Side-chain replacements in a minibinder against a NIPSNAP family protein

The target was a NIPSNAP family protein from Actinomycetota.

Target sequence: MLLCGKILSTDRREMTAQLRRYEVEAGEIDRLVEWFPTIAAVRDQYGFTIEAAYADTENSEFVWIVSYPGDIEAFEAAVADYNDSPERAAAFDGFNSPVTKMHLSYVAKAL

Starting binder sequence: QLLSKEEAKRRVKRVIIKHIGENRAALEQAEEFFAKDNSTQRSLAQFLDILAAYVPDPKEWKELRRAIREIFDRAFGNAA

Co-folded model of the target and the binder:
């Protein structure tokens, strides 16, 4: 029975995925990597899935993909709740972000 | 009352300085936001998502978000 979850035998579920590409201050990417699991746990608590997360140390960039069930409207509503959350605030407490620029876009799986 | 794009940019930068400080990364991203044709609710939502990363205090974040939404509405739409 399918009451407990999204069990679809052959159908693709509607998911919204956002690519987040961060330019990071030189010498700071390891610190961002060490911190990232903390914020990833909060994303998970708020219903997001972390699809991938990679440090590009050669170019000092951090690239990750986060997804949420539903369309872009649902994704953006979830982001608003997450951004307002005390758990997110706690994760950022004492973290001086080394991110110098962010590139955000909605993406689709190619595979 | 509508604001010009240049006046809206100036006001957004003042809000950033008030709540974040003279943060080069946040101010440069505001400059880029207004340099593009970013007049949609989606473009605003992405801009706010970017700024959230520089405002860890939730009270400051909520105040900044409200202020920027108000400026955006006056620049590209009507205040609700």
């Amino acid at each position: 029975m399918l009451l407990c979850g999204k069990i679809l035998s052959t159908d693709r579920r509607e998911m919204t995925a956002q690519l987040r590409r961060y330019e990071v201050e030189a010498g700071e990417i390891d610190r961002l990597v060490e911190w990232f699991p903390t914020i990833a746990a909060v994303r998970d608590q708020y219903g997001f899935t972390i699809e991938a997360a990679y440090a590009d140390t050669e170019n000092s960039e951090f690239v990750w993909i986060v997804s949420y069930p539903g369309d872009i409207e649902a994704f953006e509503a979830a982001v608003a709740d997450y951004n307002d959350s005390p758990e997110r605030a706690a994760a950022f407490d004492g973290f001086n972000s080394p991110v110098t620029k962010m590139h955000l876009s909605y993406v689709a799986k190619a595979l | 009352q509508l604001l010009s794009k240049e006046e809206a940019k100036r006001r957004v930068k003042r809000v950033i300085i008030k709540h974040i400080g003279e943060n080069r990364a946040a101010l440069e991203q505001a400059e880029e936001f207004f340099a593009k044709d970013n007049s949609t609710q989606r473009s605003l939502a992405q801009f706010l998502d970017i700024l959230a990363a520089y405002v860890p205090d939730p009270k400051e974040w909520k105040e900044l978000r409200r202020a920027i939404r108000e400026i955006f509405d006056r620049a590209f739409g009507n205040a609700a």

All structures and outcomes reported here were computed with a structural model and, although plausible, remain untested predictions.

(1) The Asp49Lys candidate ranked lower than the starting design, which served as the initial reference. Asp49, in the binder's third helix, had formed a salt bridge with target Arg20 and rested against target Val79 and Leu104. With lysine, the model found no reliable binding arrangement. Charge reversal probably turned the attraction to the arginine into repulsion.

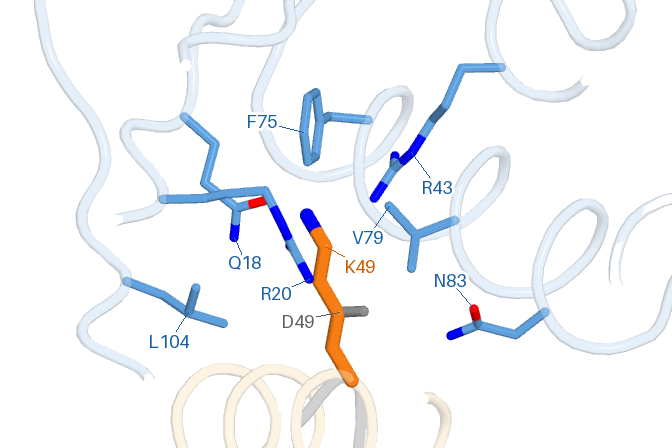
Asp49Lys overlaid on the reference pose near target Arg20, Val79 and Leu104, with the old side chain gray, the new one orange and target residues blue. Only one of the repeated predictions is pictured each time, with dashes for its possible hydrogen bonds; only those that persist from model to model count as bonds in the text.

(2) Asp49Asn produced a large predicted loss, and the complex could not be modelled with confidence. Asparagine has nearly the shape of aspartate but lacks its charge, suggesting that target Arg20 needed an anionic partner. The contacts did not explain why this conservative replacement fared worse than lysine.

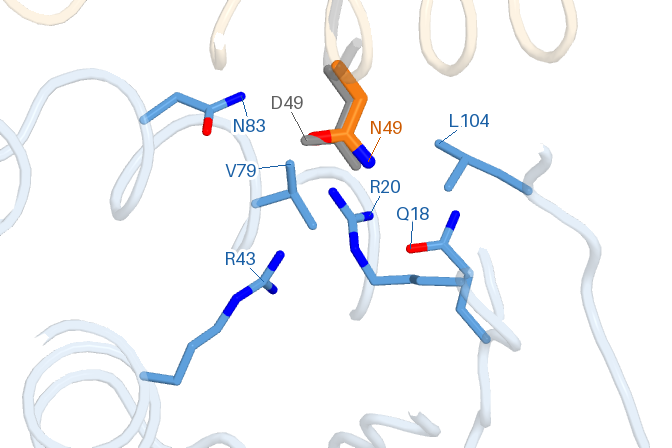
Asp49Asn beside target Gln18, Arg20 and Leu104.

(3) With Ile50Val/Trp61Glu, the candidate ranked far lower and had no dependable placement on the target. Ile50, in the third helix, had lain against target Met102 and Leu104, while Trp61, in the fourth, had covered target Asn83 and Asp84 and hydrogen-bonded to the latter. Valine offers less hydrophobic surface, and glutamate could repel Asp84, so either replacement might have been responsible.

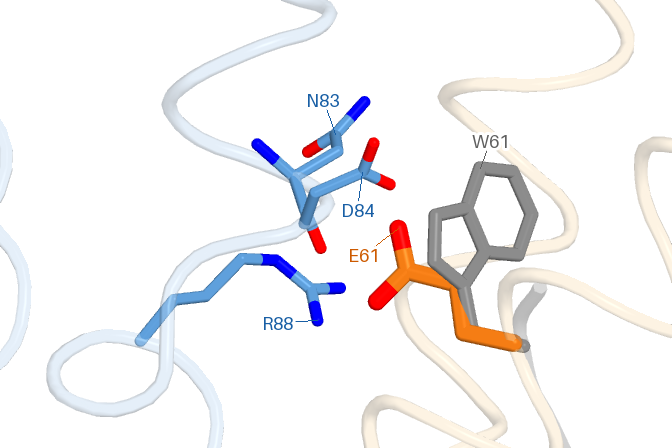
Trp61Glu overlaid on the reference pose near target Asn83, Asp84 and Arg88.

(4) Asp49Met was predicted to bind much worse, again without a well-defined complex. Methionine might in principle have suited the nonpolar target residues Val79 and Leu104, but it cannot form a salt bridge with target Arg20. Hydrophobic contact was apparently no substitute for the charge pair.

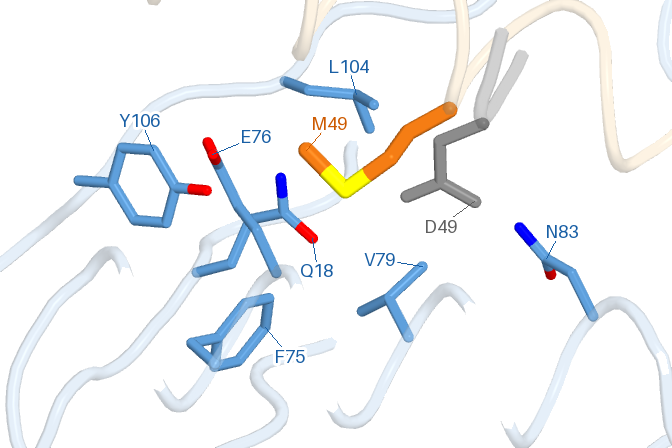
Asp49Met among target Gln18, Val79, Leu104 and Tyr106.

(5) Ala45Pro improved the modelled interface, and this candidate became the reference. Alanine, in the third helix, had only grazed target Glu76, whereas the proline ring settled against it. Binder Arg42 meanwhile lost its contact with target Ile72. Proline often disturbs helices, but here its added contact, or a small adjustment of the backbone, may have outweighed that cost.

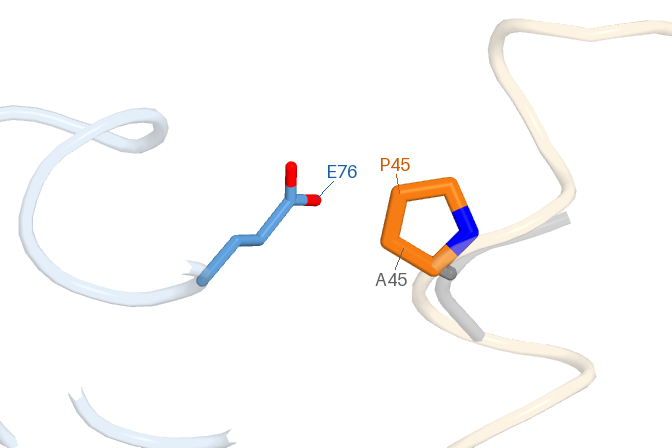
Ala45Pro next to target Glu76.

(6) Glu32Asp/Pro58Trp ranked about level with the reference and was not retained. In the second helix, aspartate preserved the salt bridge that glutamate had made with target Lys101. In the fourth, tryptophan kept proline's contact with target Ala89, reached target Pro86 and hydrogen-bonded to the backbone of target Asp84. Binder Gln46 also met target Leu104. These additional contacts brought no net advantage.

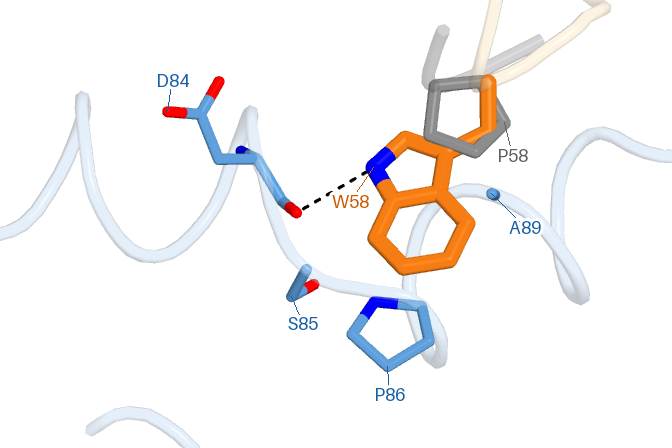
Pro58Trp near target Asp84, Pro86 and Ala89.

(7) Glu32Asp alone left predicted binding essentially unchanged, and the reference kept its glutamate. The shorter acid still paired with target Lys101, perhaps because the flexible lysine could accommodate either length. Comparison with the preceding candidate implied that Pro58Trp had also been roughly neutral.

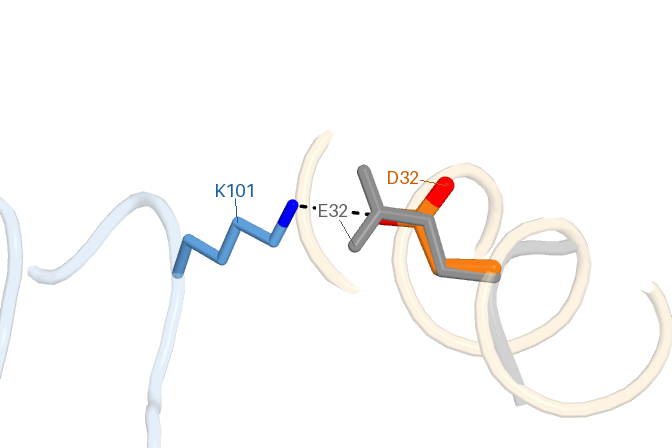
Glu32Asp opposite target Lys101.

(8) The Ala25Asp candidate was expected to be a weaker binder. Aspartate, like alanine, touched target Thr100 from the second helix, but binder Tyr54 lost its hydrogen bond to the backbone of target Val99. A larger side chain may have shifted the binder against this stretch of the target, with consequences beyond the replaced position.

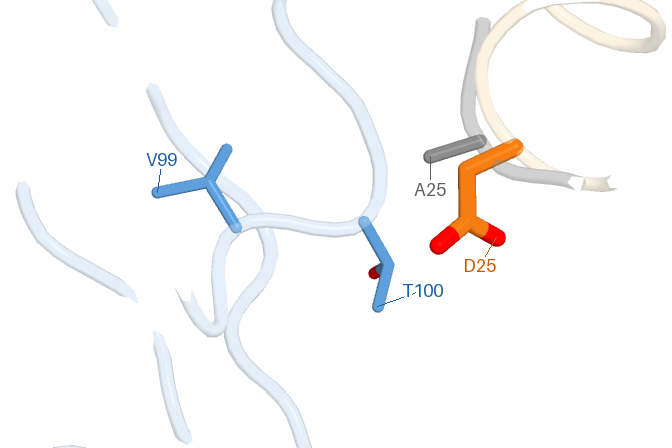
Ala25Asp beside target Val99 and Thr100.

(9) Ile50Leu/Ala52Thr ranked far below the reference, with no trustworthy model of the complex. Ile50 had fitted against target Met102 and Leu104. Ala52, also in the third helix, had contacted target Asn83 and accepted a backbone hydrogen bond from target Arg88. Leucine branches differently from isoleucine, and threonine is bulkier than alanine and less favorable in helices, but their effects could not be separated.

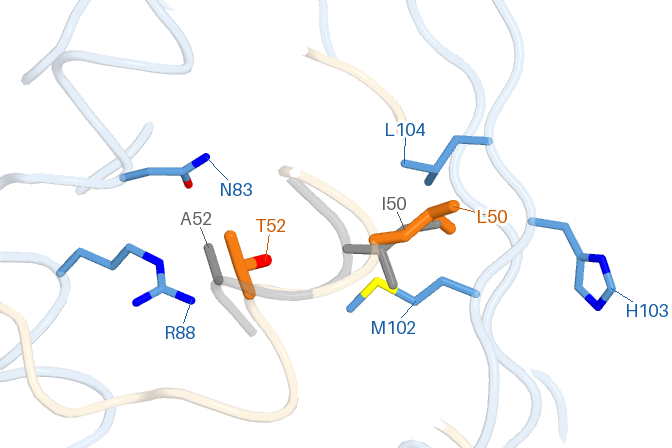
Ile50Leu/Ala52Thr near target Asn83, Arg88, Met102 and Leu104.

(10) The modelled interface deteriorated with Ala25Leu. Contact with target Thr100 persisted, but the hydrogen bond from binder Tyr54 to the target Val99 backbone disappeared, as it had with aspartate. Because a charged and a hydrophobic side chain had the same effect, size was the more likely constraint at position 25.

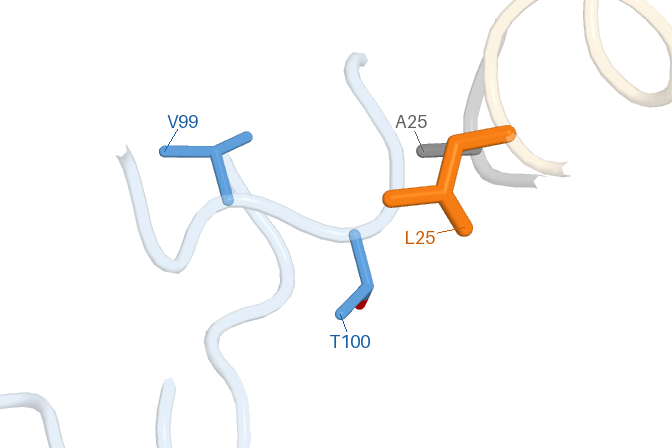
Ala25Leu beside target Val99 and Thr100.

(11) Ile50Ala/Arg65Phe incurred a large predicted loss. Alanine kept isoleucine's contact with target Met102 but no longer reached target Leu104. In the fourth helix, phenylalanine gave up arginine's salt bridge with target Asp84 and found no lasting partner. Elsewhere, binder Gln29 lost its packing against target Lys101, and binder Tyr54 and Trp61 lost their hydrogen bonds to target Val99 and Asp84. New contacts from binder Gln46, Asp49 and Pro58, to target Leu104, Gln18 and Asp84 respectively, did not compensate. Either replacement could have driven this rearrangement.

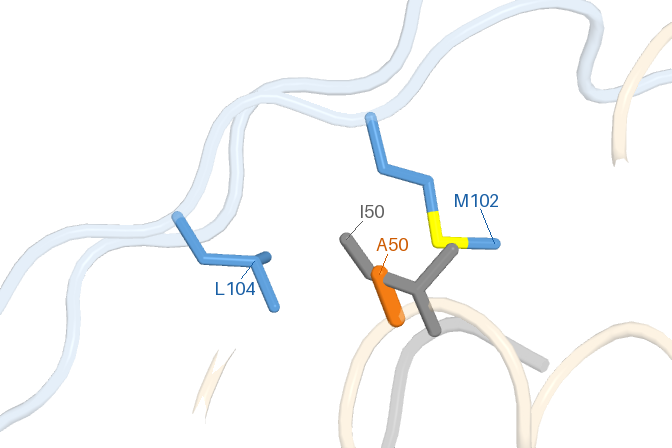
Ile50Ala facing target Met102 and Leu104.

(12) Gln46Met/Tyr54His was predicted to bind worse. Both positions lay in the third helix. Gln46 had hydrogen-bonded to target Gln18 and rested on target Tyr106; methionine kept the tyrosine contact and added target Leu104, but lost the hydrogen bond. Histidine, shorter than tyrosine, only brushed target Val99 instead of bonding to its backbone. Either missing polar interaction might have accounted for the decline.

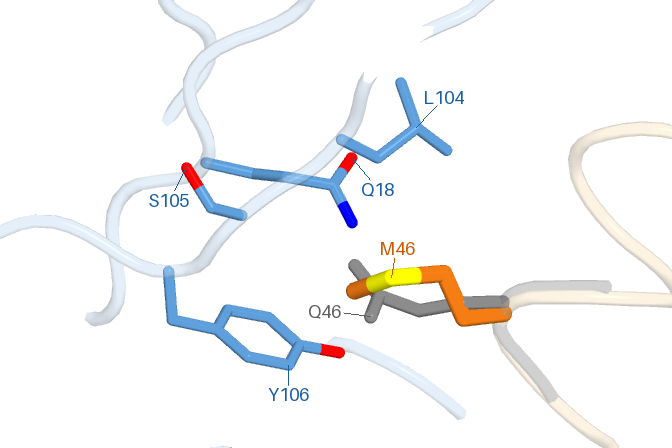
Gln46Met among target Gln18, Leu104 and Tyr106.

(13) Asp49Ser/Tyr54Ser ranked much lower, and its position on the target was uncertain. Serine has neither the charge with which Asp49 had paired with target Arg20 nor the reach with which Tyr54 had bonded to the target Val99 backbone. The result agreed with the earlier replacements of Asp49, so it said little about Tyr54 separately.

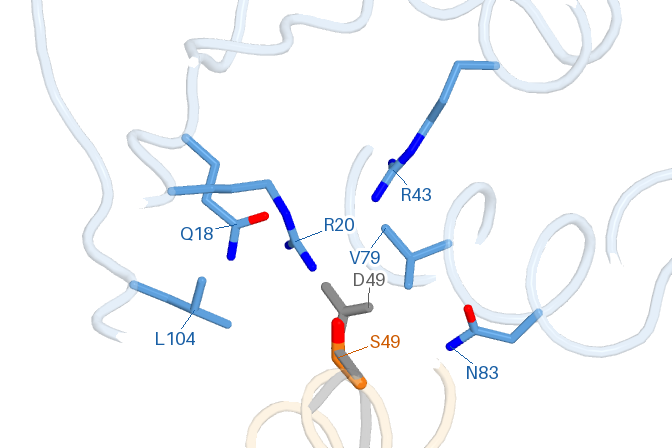
Asp49Ser near target Arg20, Val79 and Leu104.

(14) A predicted loss followed Glu32Gln. Glutamine still touched target Lys101, but a hydrogen bond took the place of the salt bridge, and binder Gln29 lost its hydrogen bond to the backbone of target Met102. Since aspartate had been tolerated, negative charge appeared to matter more than side-chain length here.

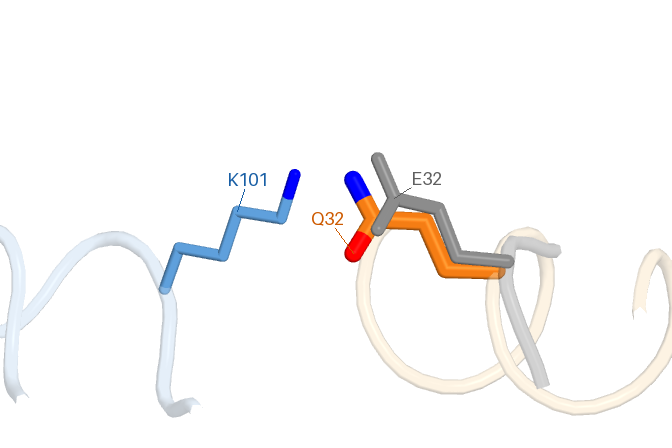
Glu32Gln next to target Lys101.

(15) With Glu32Ile/Tyr54His, the modelled interface deteriorated sharply. Isoleucine offered target Lys101 only nonpolar contact in place of a salt bridge, and histidine again made just marginal contact with target Val99, without tyrosine's hydrogen bond. Binder Asp49 also parted from target Leu104. Losing polar anchors at both positions may have loosened the binder along this strand of the target, although their individual shares were unresolved.

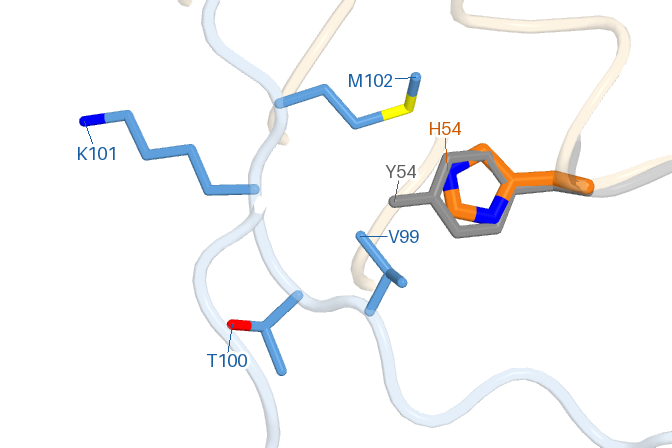
Tyr54His alongside target Val99, Thr100, Lys101 and Met102.

(16) Gln46Tyr was expected to be a much weaker binder. Tyrosine leaned on target Leu104, abandoning glutamine's hydrogen bond to target Gln18 and its contact with target Tyr106. The bond between binder Tyr54 and the target Val99 backbone was lost too. The rigid ring may have displaced the third helix, in addition to removing a polar interaction.

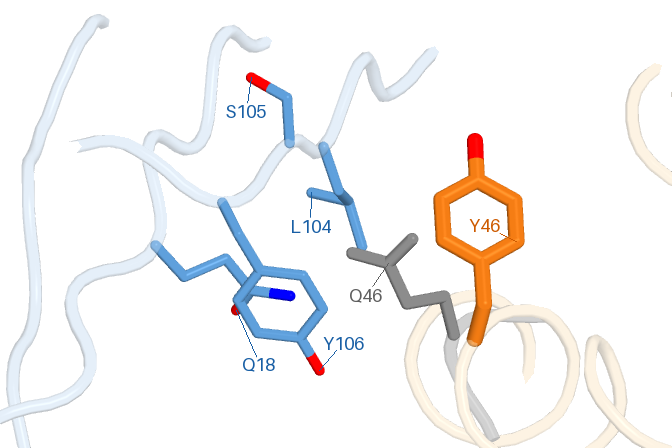
Gln46Tyr among target Gln18, Leu104 and Tyr106.

(17) Ala52Gln ranked far lower and yielded no convincing bound arrangement. Alanine had sat against target Asn83, with its backbone hydrogen-bonded to target Arg88. Such a close approach probably left little room for a larger side chain, an interpretation also consistent with the earlier candidate containing Thr52.

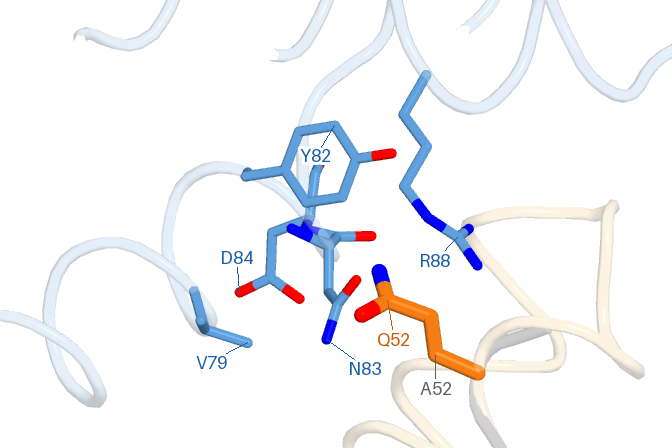
Ala52Gln overlaid on the reference pose near target Val79, Asn83 and Arg88.

(18) Pro56Ala gave a predicted gain and was adopted into the reference, joining Pro45. In the loop between the third and fourth helices, alanine maintained proline's contact with target Phe92. The backbone of neighboring binder Val55 gained a hydrogen bond with target Arg88, while binder Gln46 lost contact with target Tyr106. Removing the proline ring may have freed the loop to turn toward the arginine.

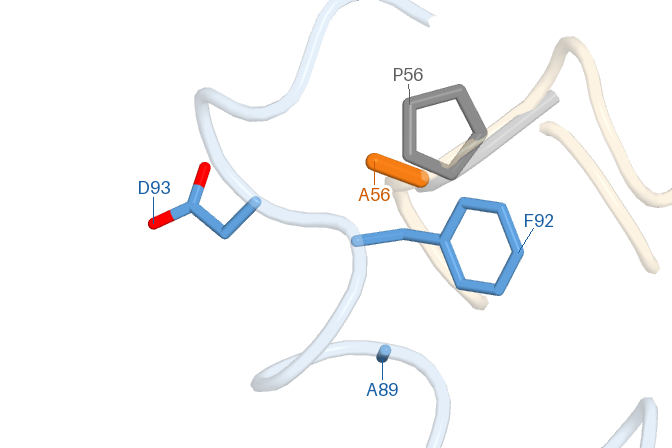
Pro56Ala near target Ala89, Phe92 and Asp93.

(19) Arg24Lys/Ala53Gln was predicted to bind better, and both replacements were carried forward. Neither arginine nor lysine at position 24, in the second helix, made persistent contact with the target. In the third helix, Ala53 had touched only target Met102, whereas glutamine also reached target Phe92, Ser97 and Val99 and hydrogen-bonded to Ser97. Filling this partly hydrophobic space was the more plausible source of the gain, although neither replacement was examined alone.

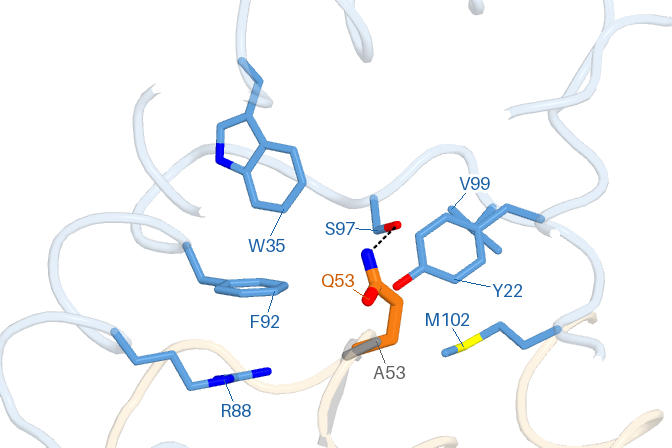
Ala53Gln among target Phe92, Ser97, Val99 and Met102.

The best design overall carried Arg24Lys/Ala45Pro/Ala53Gln/Pro56Ala. It ranked far higher than the starting design, and its interface was modelled with confidence.

Final binder sequence: QLLSKEEAKRRVKRVIIKHIGENKAALEQAEEFFAKDNSTQRSLPQFLDILAQYVADPKEWKELRRAIREIFDRAFGNAA

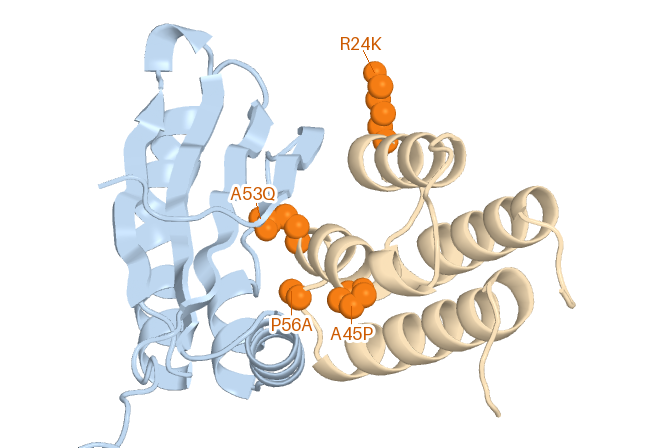
The whole final complex, with the target pale blue, the binder pale orange and the side chains that differ from the start as orange spheres.

Taken together, the predictions favored a binder whose third helix carried the center of the interface, with matched charges there and on the flanking helices. The clearest preferences were for aspartate at binder position 49, opposite target Arg20, and either acid at position 32, opposite target Lys101. In the final model, binder Arg42 also paired with target Glu76, and binder Trp61, Lys62 and Arg65 gathered around target Asp84. Retaining Trp61 and Arg65, like Ile50 against target Met102 and Tyr54 at the target Val99 backbone, appeared prudent, although these residues were only ever replaced alongside others.

Side-chain size had to suit each site. The predictions favored alanine at binder positions 25 and 52, proline at 45 against target Glu76, and glutamine over an aromatic ring at 46. Alanine at 56 was preferred to proline, probably because it let the loop backbone engage target Arg88. Position 53 appeared to have room for a longer side chain with a polar tip, able to lie against target Phe92, Val99 and Met102 while bonding to target Ser97. The changes to avoid were removing the negative charge at binder position 32 or 49, adding bulk at 25, 46 or 52, and disturbing the hydrogen bond from binder Tyr54, whose loss repeatedly accompanied weaker predicted binding.